User: The target is a PTS EIIA type-2 domain-containing protein from the Terrabacteria group.

Target sequence: MDLREILSEDIIDLDLKGTTKDEILHELSQHLFDAGYITDIDQFVKDIYVREAAGITGAGNHIAIPHGKSSAVKKITIAVGRSEHYVEWESYDEQPVNLFFLFCVSDDEGFAQNHMRLLAELAGKIGKDSLVEALQGAQTPAEVIEILTA

Starting minibinder: MRRRRRRRFRMAILLILLVDFLIFLREALRRIRRDGGDGHPSDAREEIVELVIVFLSFVSKQLEDWR

Predicted structure:
């Protein structure tokens, strides 16, 4: 699965206003709803919390990758968010986060494979310090897509 | 220090993915038990095999990058 095929400028927000995990999840989910990727914001966020009860989703280096199997998803994507301030988030390095990759994967046939392939591809990208630095400095959603797909 | 942070980050991603894999595996196994071998158990079996292949490919790639 190719990030170029699933990313879209209308689900990238480089100026998130939320100050809590819940506010961030709702803010990004609103973009997903407005762009037609999900049909129910409250259900989608609830499903993310179900997954977070099984294990933390903060990966370290100020990065969070919230996700959850949800029947509210119509189309596959990853919403990308950045906040000017750090947000408290359970993370393996015990640090707050300001860069968010919210996975939006349908619960239909192939969900597990699509999710795991997508996470693996993203992990390869954000495991590079220079790529994360570029994302922290990006000025437009188009730049974010270019950084993630180069 | 950057080397240590990259290893820790990769481990965190592996742990996140491991949790996901275990959740998906449990769900697939539940479907097999619920269906009781009725009709087409091969579909759930194929799903499990594909999950394992995808997970092992990811683990293998992470181990190569550690060198």
């Amino acid at each position: 699965m190719d990030l170029r095929e699933i990313l879209s400028e209308d689900i990238i927000d480089l100026d998130l206003k939320g100050t809590t995990k819940d506010e961030i999840l709702h803010e990004l989910s609103q973009h997903l709803f407005d762009a037609g990727y999900i049909t129910d914001i409250d259900q989608f966020v609830k499903d993310i919390y179900v997954r977070e009860a099984a294990g933390i989703t903060g990966a370290g280096n100020h990065i969070a990758i919230p996700h959850g199997k949800s029947s509210a998803v119509k189309k596959i994507t990853i919403a990308v968010g950045r906040s000017e301030h750090y947000v408290e988030w359970e993370s393996y390095d015990e640090q707050p986060v300001n860069l968010f990759f919210l996975f939006c994967v349908s619960d239909d046939e192939g969900f597990a494979q699509n999710h795991m392939r997508l996470l693996a591809e993203l992990a390869g990208k954000i495991g590079k310090d220079s790529l994360v630095e570029a994302l922290q400095g990006a000025q437009t959603p188009a730049e974010v897509i270019e950084i993630l797909t180069a | 220090m950057r080397r240590r942070r990259r290893r820790r980050f990769r481990m965190a991603i592996l742990l996140i993915l491991l949790v996901d894999f275990l959740i998906f595996l449990r769900e697939a196994l539940r479907r097999i038990r619920r269906d009781g071998g009725d009709g087409h158990p091969s579909d759930a079996r194929e799903e499990i095999v594909e999950l394992v292949i995808v997970f092992l490919s990811f683990v293998s790639k992470q181990l190569e990058d550690w060198r």

All structures and binding changes here are computed predictions, unconfirmed by measurement.

The first variant carries R6K and I16T in binder helix 1. R6 grazes target G127, while I16 rests against target T57, A59, I65 and Y92. Is this an improvement or a regression?

Reply: A predicted regression, so the starting design remains the incumbent. T16 keeps a backbone hydrogen bond to target R51 but packs only against I65. Lost hydrophobic contact is the likelier cause, though K6 also loses touch with the target.

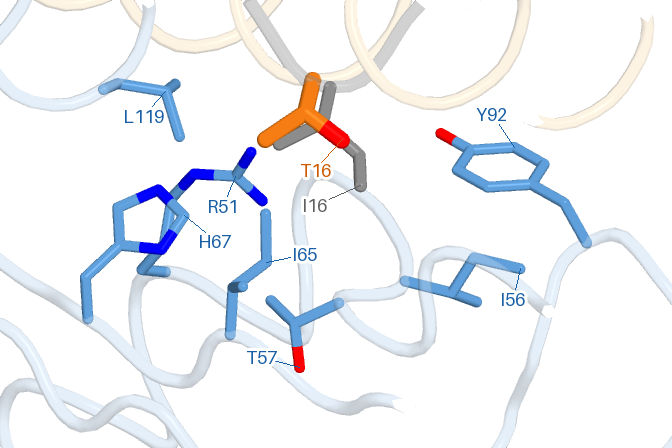
I16T near target R51, T57, I65 and Y92, with the old side chain gray, the new one orange and target residues blue. These views use one predicted model apiece and draw its polar contacts as dashes; the text follows the consensus of the predictions, so the two can differ.

User: Binder F9 nestles among target A59, G60, N61, I63, I126 and G127, and V19 meets target R51 and A54. Do F9T and V19Y give better affinity?

Reply: No, poorer predicted affinity. T9 hardly reaches its patch, and Y19 retains only target A54. Threonine is probably too small to replace the ring, although either substitution could contribute.

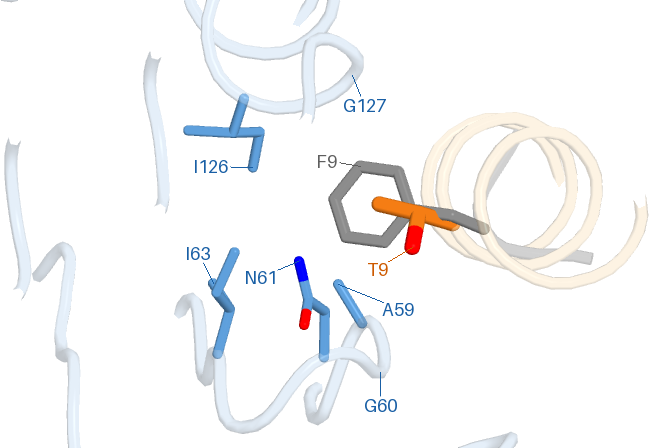
F9T beside target A59, G60, N61 and I126.

User: Binder E27 forms a salt bridge with target K69, and E50, in helix 2, touches target Q113. Do E27D and E50V weaken binding?

Reply: No, predicted binding is essentially unchanged. The shorter D27 only brushes K69, while V50 still meets Q113, suggesting that the salt bridge adds little.

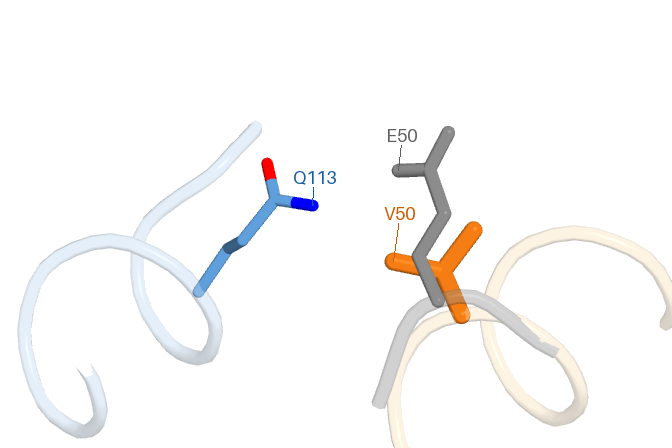
E50V beside target Q113.

User: E27N alters that same bridge, and F58E replaces a ring lying on target A120 and A123. How is the favorability of binding affected?

Reply: It is about the same in the predictions. N27 loses the bridge, and E58 lies against target R117 and A120. The ring appears dispensable, perhaps because glutamate suits the nearby arginine.

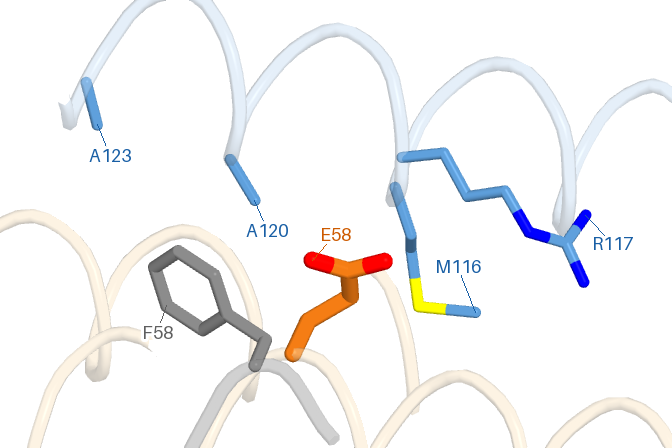
F58E near target R117, A120 and A123.

User: Binder I23 skims target R51 and A54, and E47 skims target Q113. Is I23R with E47P an improvement or a regression?

Reply: Neither; it is predicted to perform on par. R23 packs against R51 despite their like charges, and the P47 backbone hydrogen-bonds to Q113. Added contact may offset the repulsion.

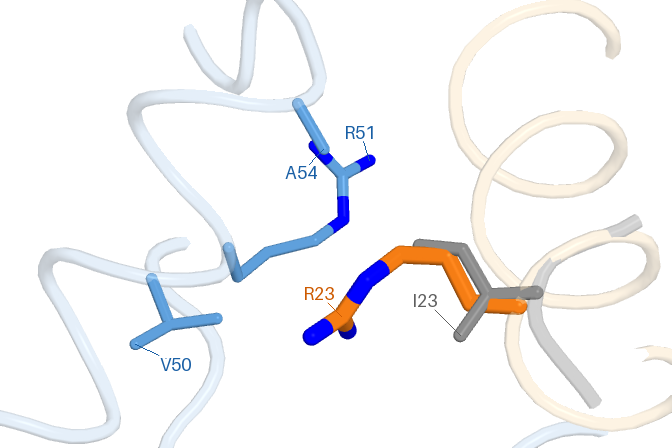
I23R near target V50, R51 and A54.

User: Binder A12 sits against target A59 and Y92, and V19 against target R51 and A54. Do A12V and V19Q improve on the incumbent's affinity?

Reply: No, computed affinity is poorer. V12 keeps its neighbors and Q19 hydrogen-bonds to R51, but binder L15 leaves Y92 and binder I16 loses its backbone bond to R51. Both replacements of V19 shed some nonpolar packing, which may matter, though neither comes alone.

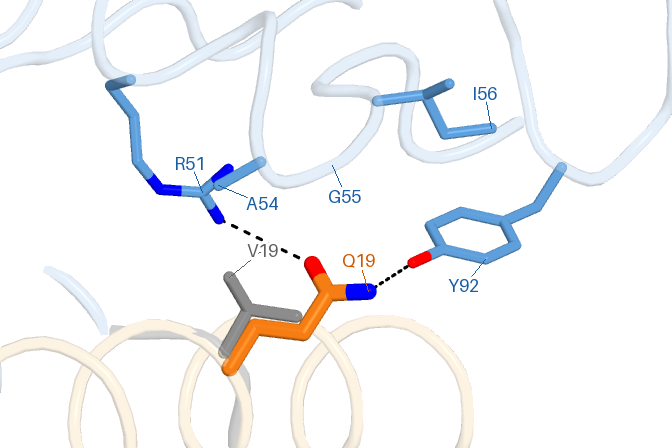
V19Q near target R51, A54 and Y92.

User: E27Y replaces the partner of target K69, and V54M changes a residue touching target M116 and R117. Is this a weaker binder?

Reply: No, modelled binding stays about level. Y27 scarcely meets K69, while M54 additionally reaches target Q113. Position 54 seems to have room for a longer hydrophobic side chain.

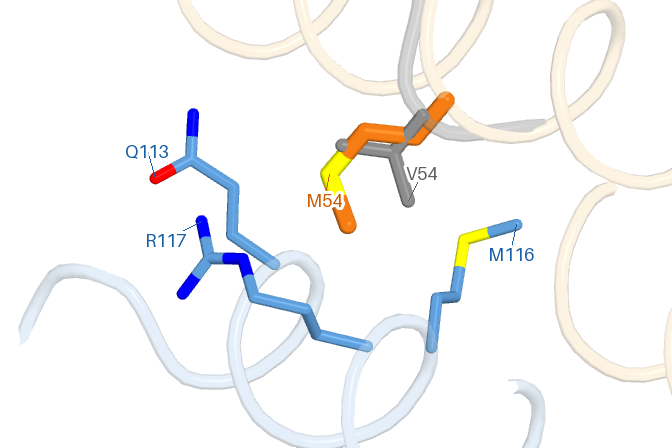
V54M beside target Q113, M116 and R117.

User: Binder F24 lies against target F111, A112, H115 and M116, and A12 against target A59 and Y92. How do A12M and F24Y affect the favorability of binding?

Reply: It is predicted to go down. Both keep their neighbors, M12 adds target D93, and Y24 hydrogen-bonds to H115. These contacts do not explain the decline, though burying a hydroxyl can be costly.

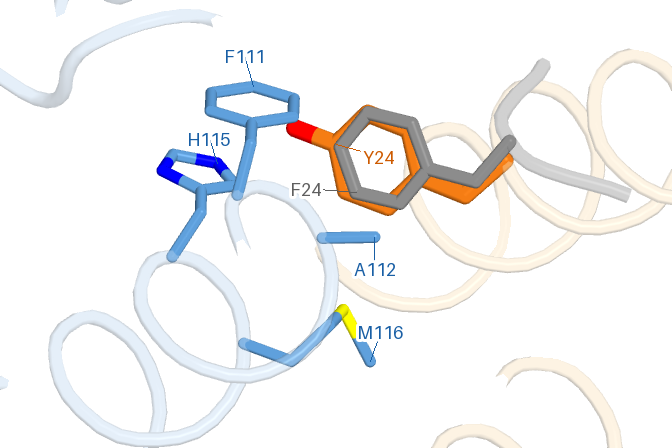
F24Y among target F111, A112, H115 and M116.

User: Binder D20 makes a salt bridge with target R51 and hydrogen bonds with target H67 and H115. Is D20T, together with A12R beside target A59 and Y92, an improvement or a regression?

Reply: A predicted regression. T20 hydrogen-bonds to R51 and touches target M116 and L119, but the salt bridge and histidine bonds disappear. R12 trades A59 for target D93. This polar site probably needs the carboxylate, although R12 may share the blame.

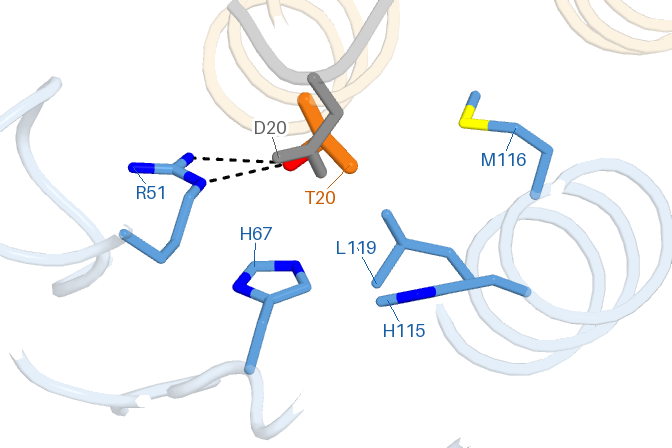
D20T near target R51, H67 and H115.

User: F9M replaces the ring between target A59 and G127, and E27L removes the bridge to target K69. Do they give better affinity?

Reply: No, expected affinity is poorer. M9 misses target I63 and G127, and L27 makes no lasting contact. Since other variants tolerate losing the bridge, the missing ring is the likelier cause.

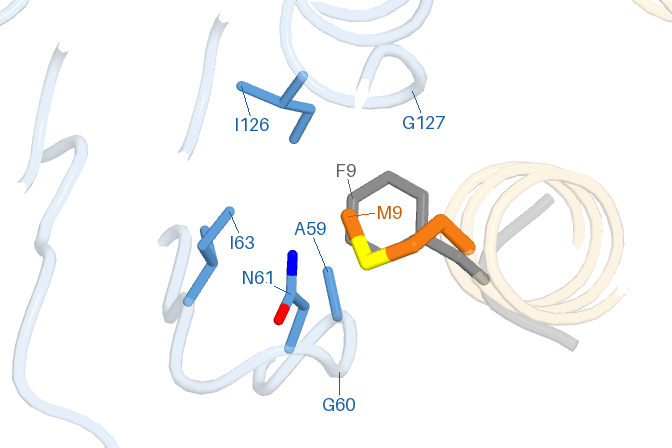
F9M near target A59, I63, I126 and G127.

User: Binder R6 only grazes target G127, while L17 leans on target M116 and L119. Do R6E and L17V make a weaker binder?

Reply: No, a stronger one by prediction, and it becomes the incumbent. E6 lies along target K128 and D129, bonding to the D129 backbone despite their like charges. V17 keeps both neighbors. The new loop contact plausibly helps, but neither substitution is tested separately.

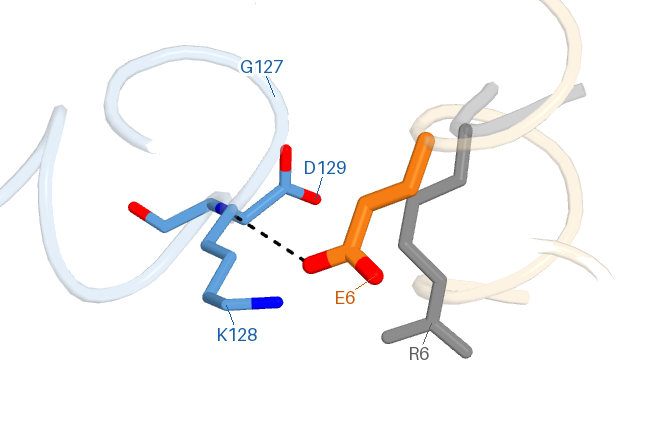
R6E beside target G127, K128 and D129.

User: In this new incumbent, M1 has no stable target contact and A12 still meets target A59 and Y92. How do M1S and A12H affect the favorability of binding?

Reply: It goes up in the predictions, and both carry forward. H12 keeps those neighbors and hydrogen-bonds to the A59 backbone, while S1 stays unengaged. Histidine's compact, polar ring is therefore the more plausible contributor.

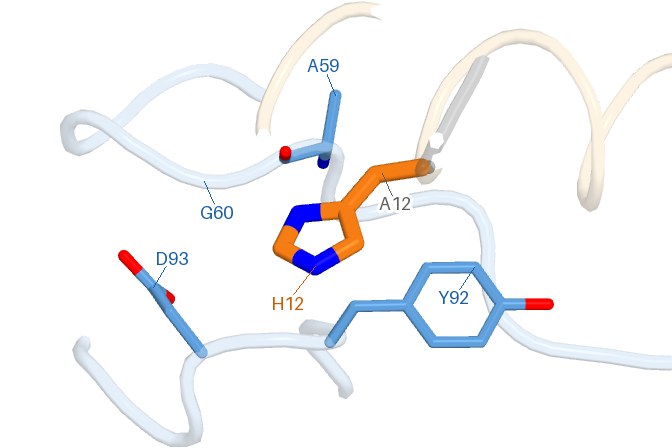
A12H near target A59, G60, Y92 and D93.

User: Binder I13 touches target A59 and A123, and V54 now touches target Q113 and M116. Is I13L with V54I an improvement or a regression?

Reply: A predicted improvement, making this the incumbent. L13 adds target I126, and I54 adds target R117. Fuller hydrophobic packing at either site may explain it. Binder H12 gains target D93 but loses its A59 bond, so that bond seems inessential.

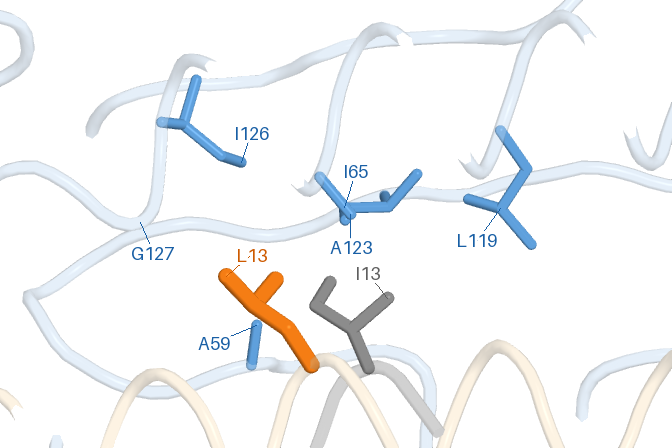
I13L near target A59, A123 and I126.

User: Binder D43 has no persistent target contact, and E50 rests on target Q113. Do D43A and E50I give better affinity?

Reply: No, about equal predicted affinity, so the incumbent stays. A43 remains unengaged and I50 still meets Q113. As with valine earlier, this contact seems indifferent to charge.

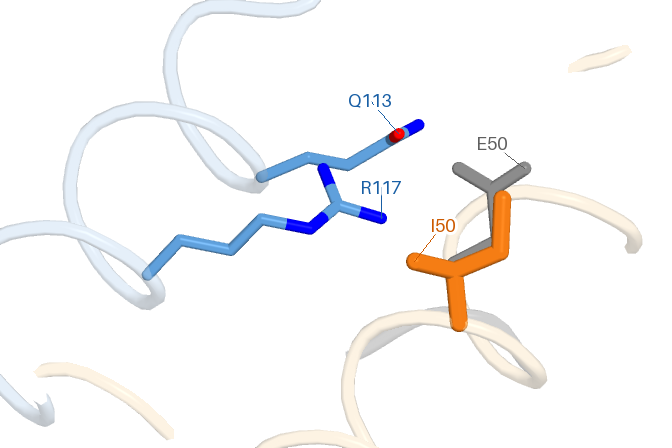
E50I near target Q113 and R117.

User: Binder F24 still covers target F111, A112, H115 and M116, and E47 now packs against target Q113. Do F24A and E47D weaken binding?

Reply: Yes, predicted binding is far weaker. A24 merely brushes A112, and D47 loses hold of Q113. Removing the ring probably leaves a hydrophobic patch uncovered, though E47D may add to the loss.

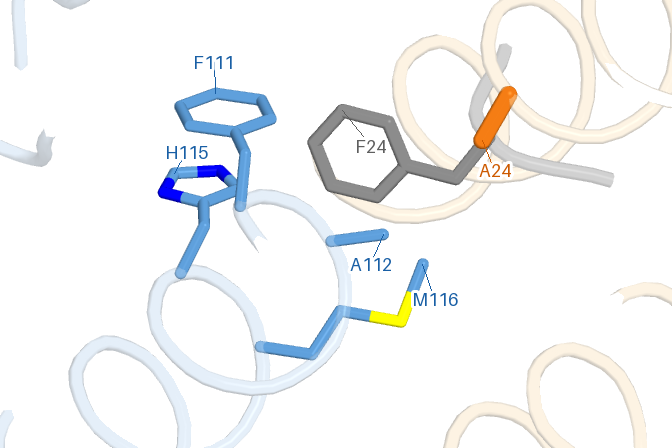
F24A among target F111, A112, H115 and M116.

User: F24W puts a larger ring on that patch, and H12R replaces a residue now touching target Y92 and D93. How is the favorability of binding affected?

Reply: It is computed to go down. W24 keeps the same neighbors and R12 adds target A59, but binder D20 loses its hydrogen bond to target H115. The bulkier ring may disturb that polar site, or arginine may suit position 12 poorly.

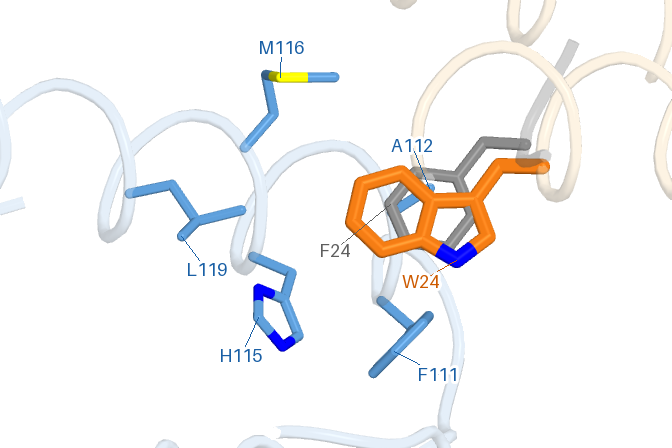
F24W near target F111, H115, M116 and L119.

User: Binder L51 contacts target A112, Q113 and M116, and E47 also meets Q113. Is E47D with L51M an improvement or a regression?

Reply: A predicted regression. D47 hydrogen-bonds to Q113, but M51 retains only A112. Branched leucine may fit better, although both variants containing E47D fare poorly, so the cause remains uncertain.

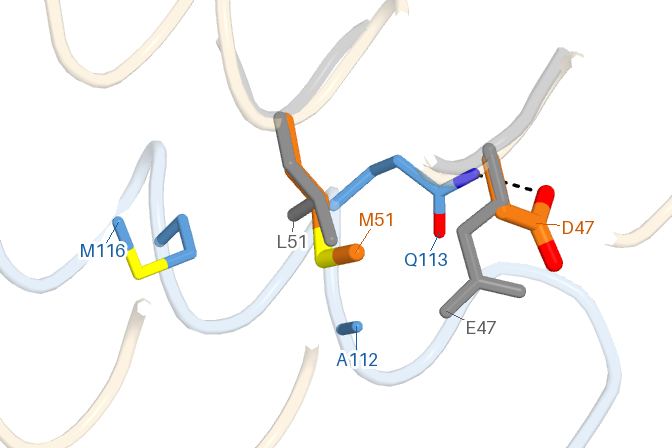
L51M and E47D beside target A112, Q113 and M116.

User: Which design is best overall?

Reply: The one carrying M1S, R6E, A12H, I13L, L17V and V54I. It is predicted to bind far better than the start, with a confidently modelled interface.

Final sequence: SRRRRERRFRMHLLLIVLVDFLIFLREALRRIRRDGGDGHPSDAREEIVELVIIFLSFVSKQLEDWR

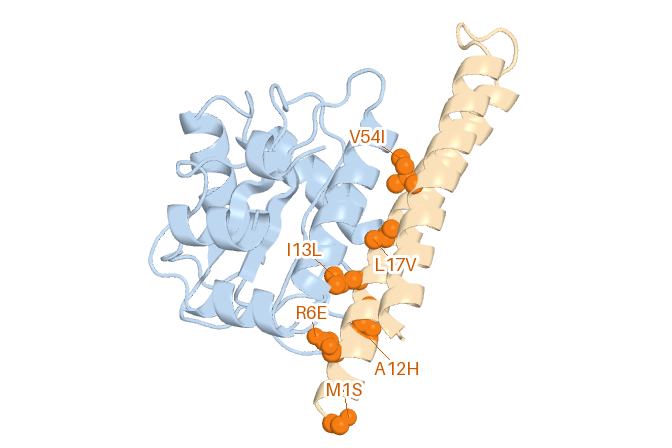
The final complex, with the target pale blue, the binder pale orange and side chains differing from the start as orange spheres.

User: What does this target want from a binder?

Reply: The predictions favor a largely hydrophobic face on helix 1 around one well-placed carboxylate, though paired substitutions make each residue's role an inference. Binder F9 covers the patch around target A59 and I126, F24 covers target F111, A112, H115 and M116, and D20 engages target R51, H67 and H115.

Around these, they favor aliphatic side chains at binder positions 13, 16, 17 and 19, histidine at 12 beside target Y92, and glutamate at 6 reaching the target D129 backbone. On helix 2, branched L51 and I54 pack around target Q113 and M116. Binder positions 23, 27, 43, 50 and 58 appear tolerant.

They disfavor replacing either F9 or F24, even with another aromatic at 24, as well as threonine at 16 or 20. Less clearly, they argue against valine, methionine or arginine at 12, tyrosine or glutamine at 19, aspartate at 47 and methionine at 51.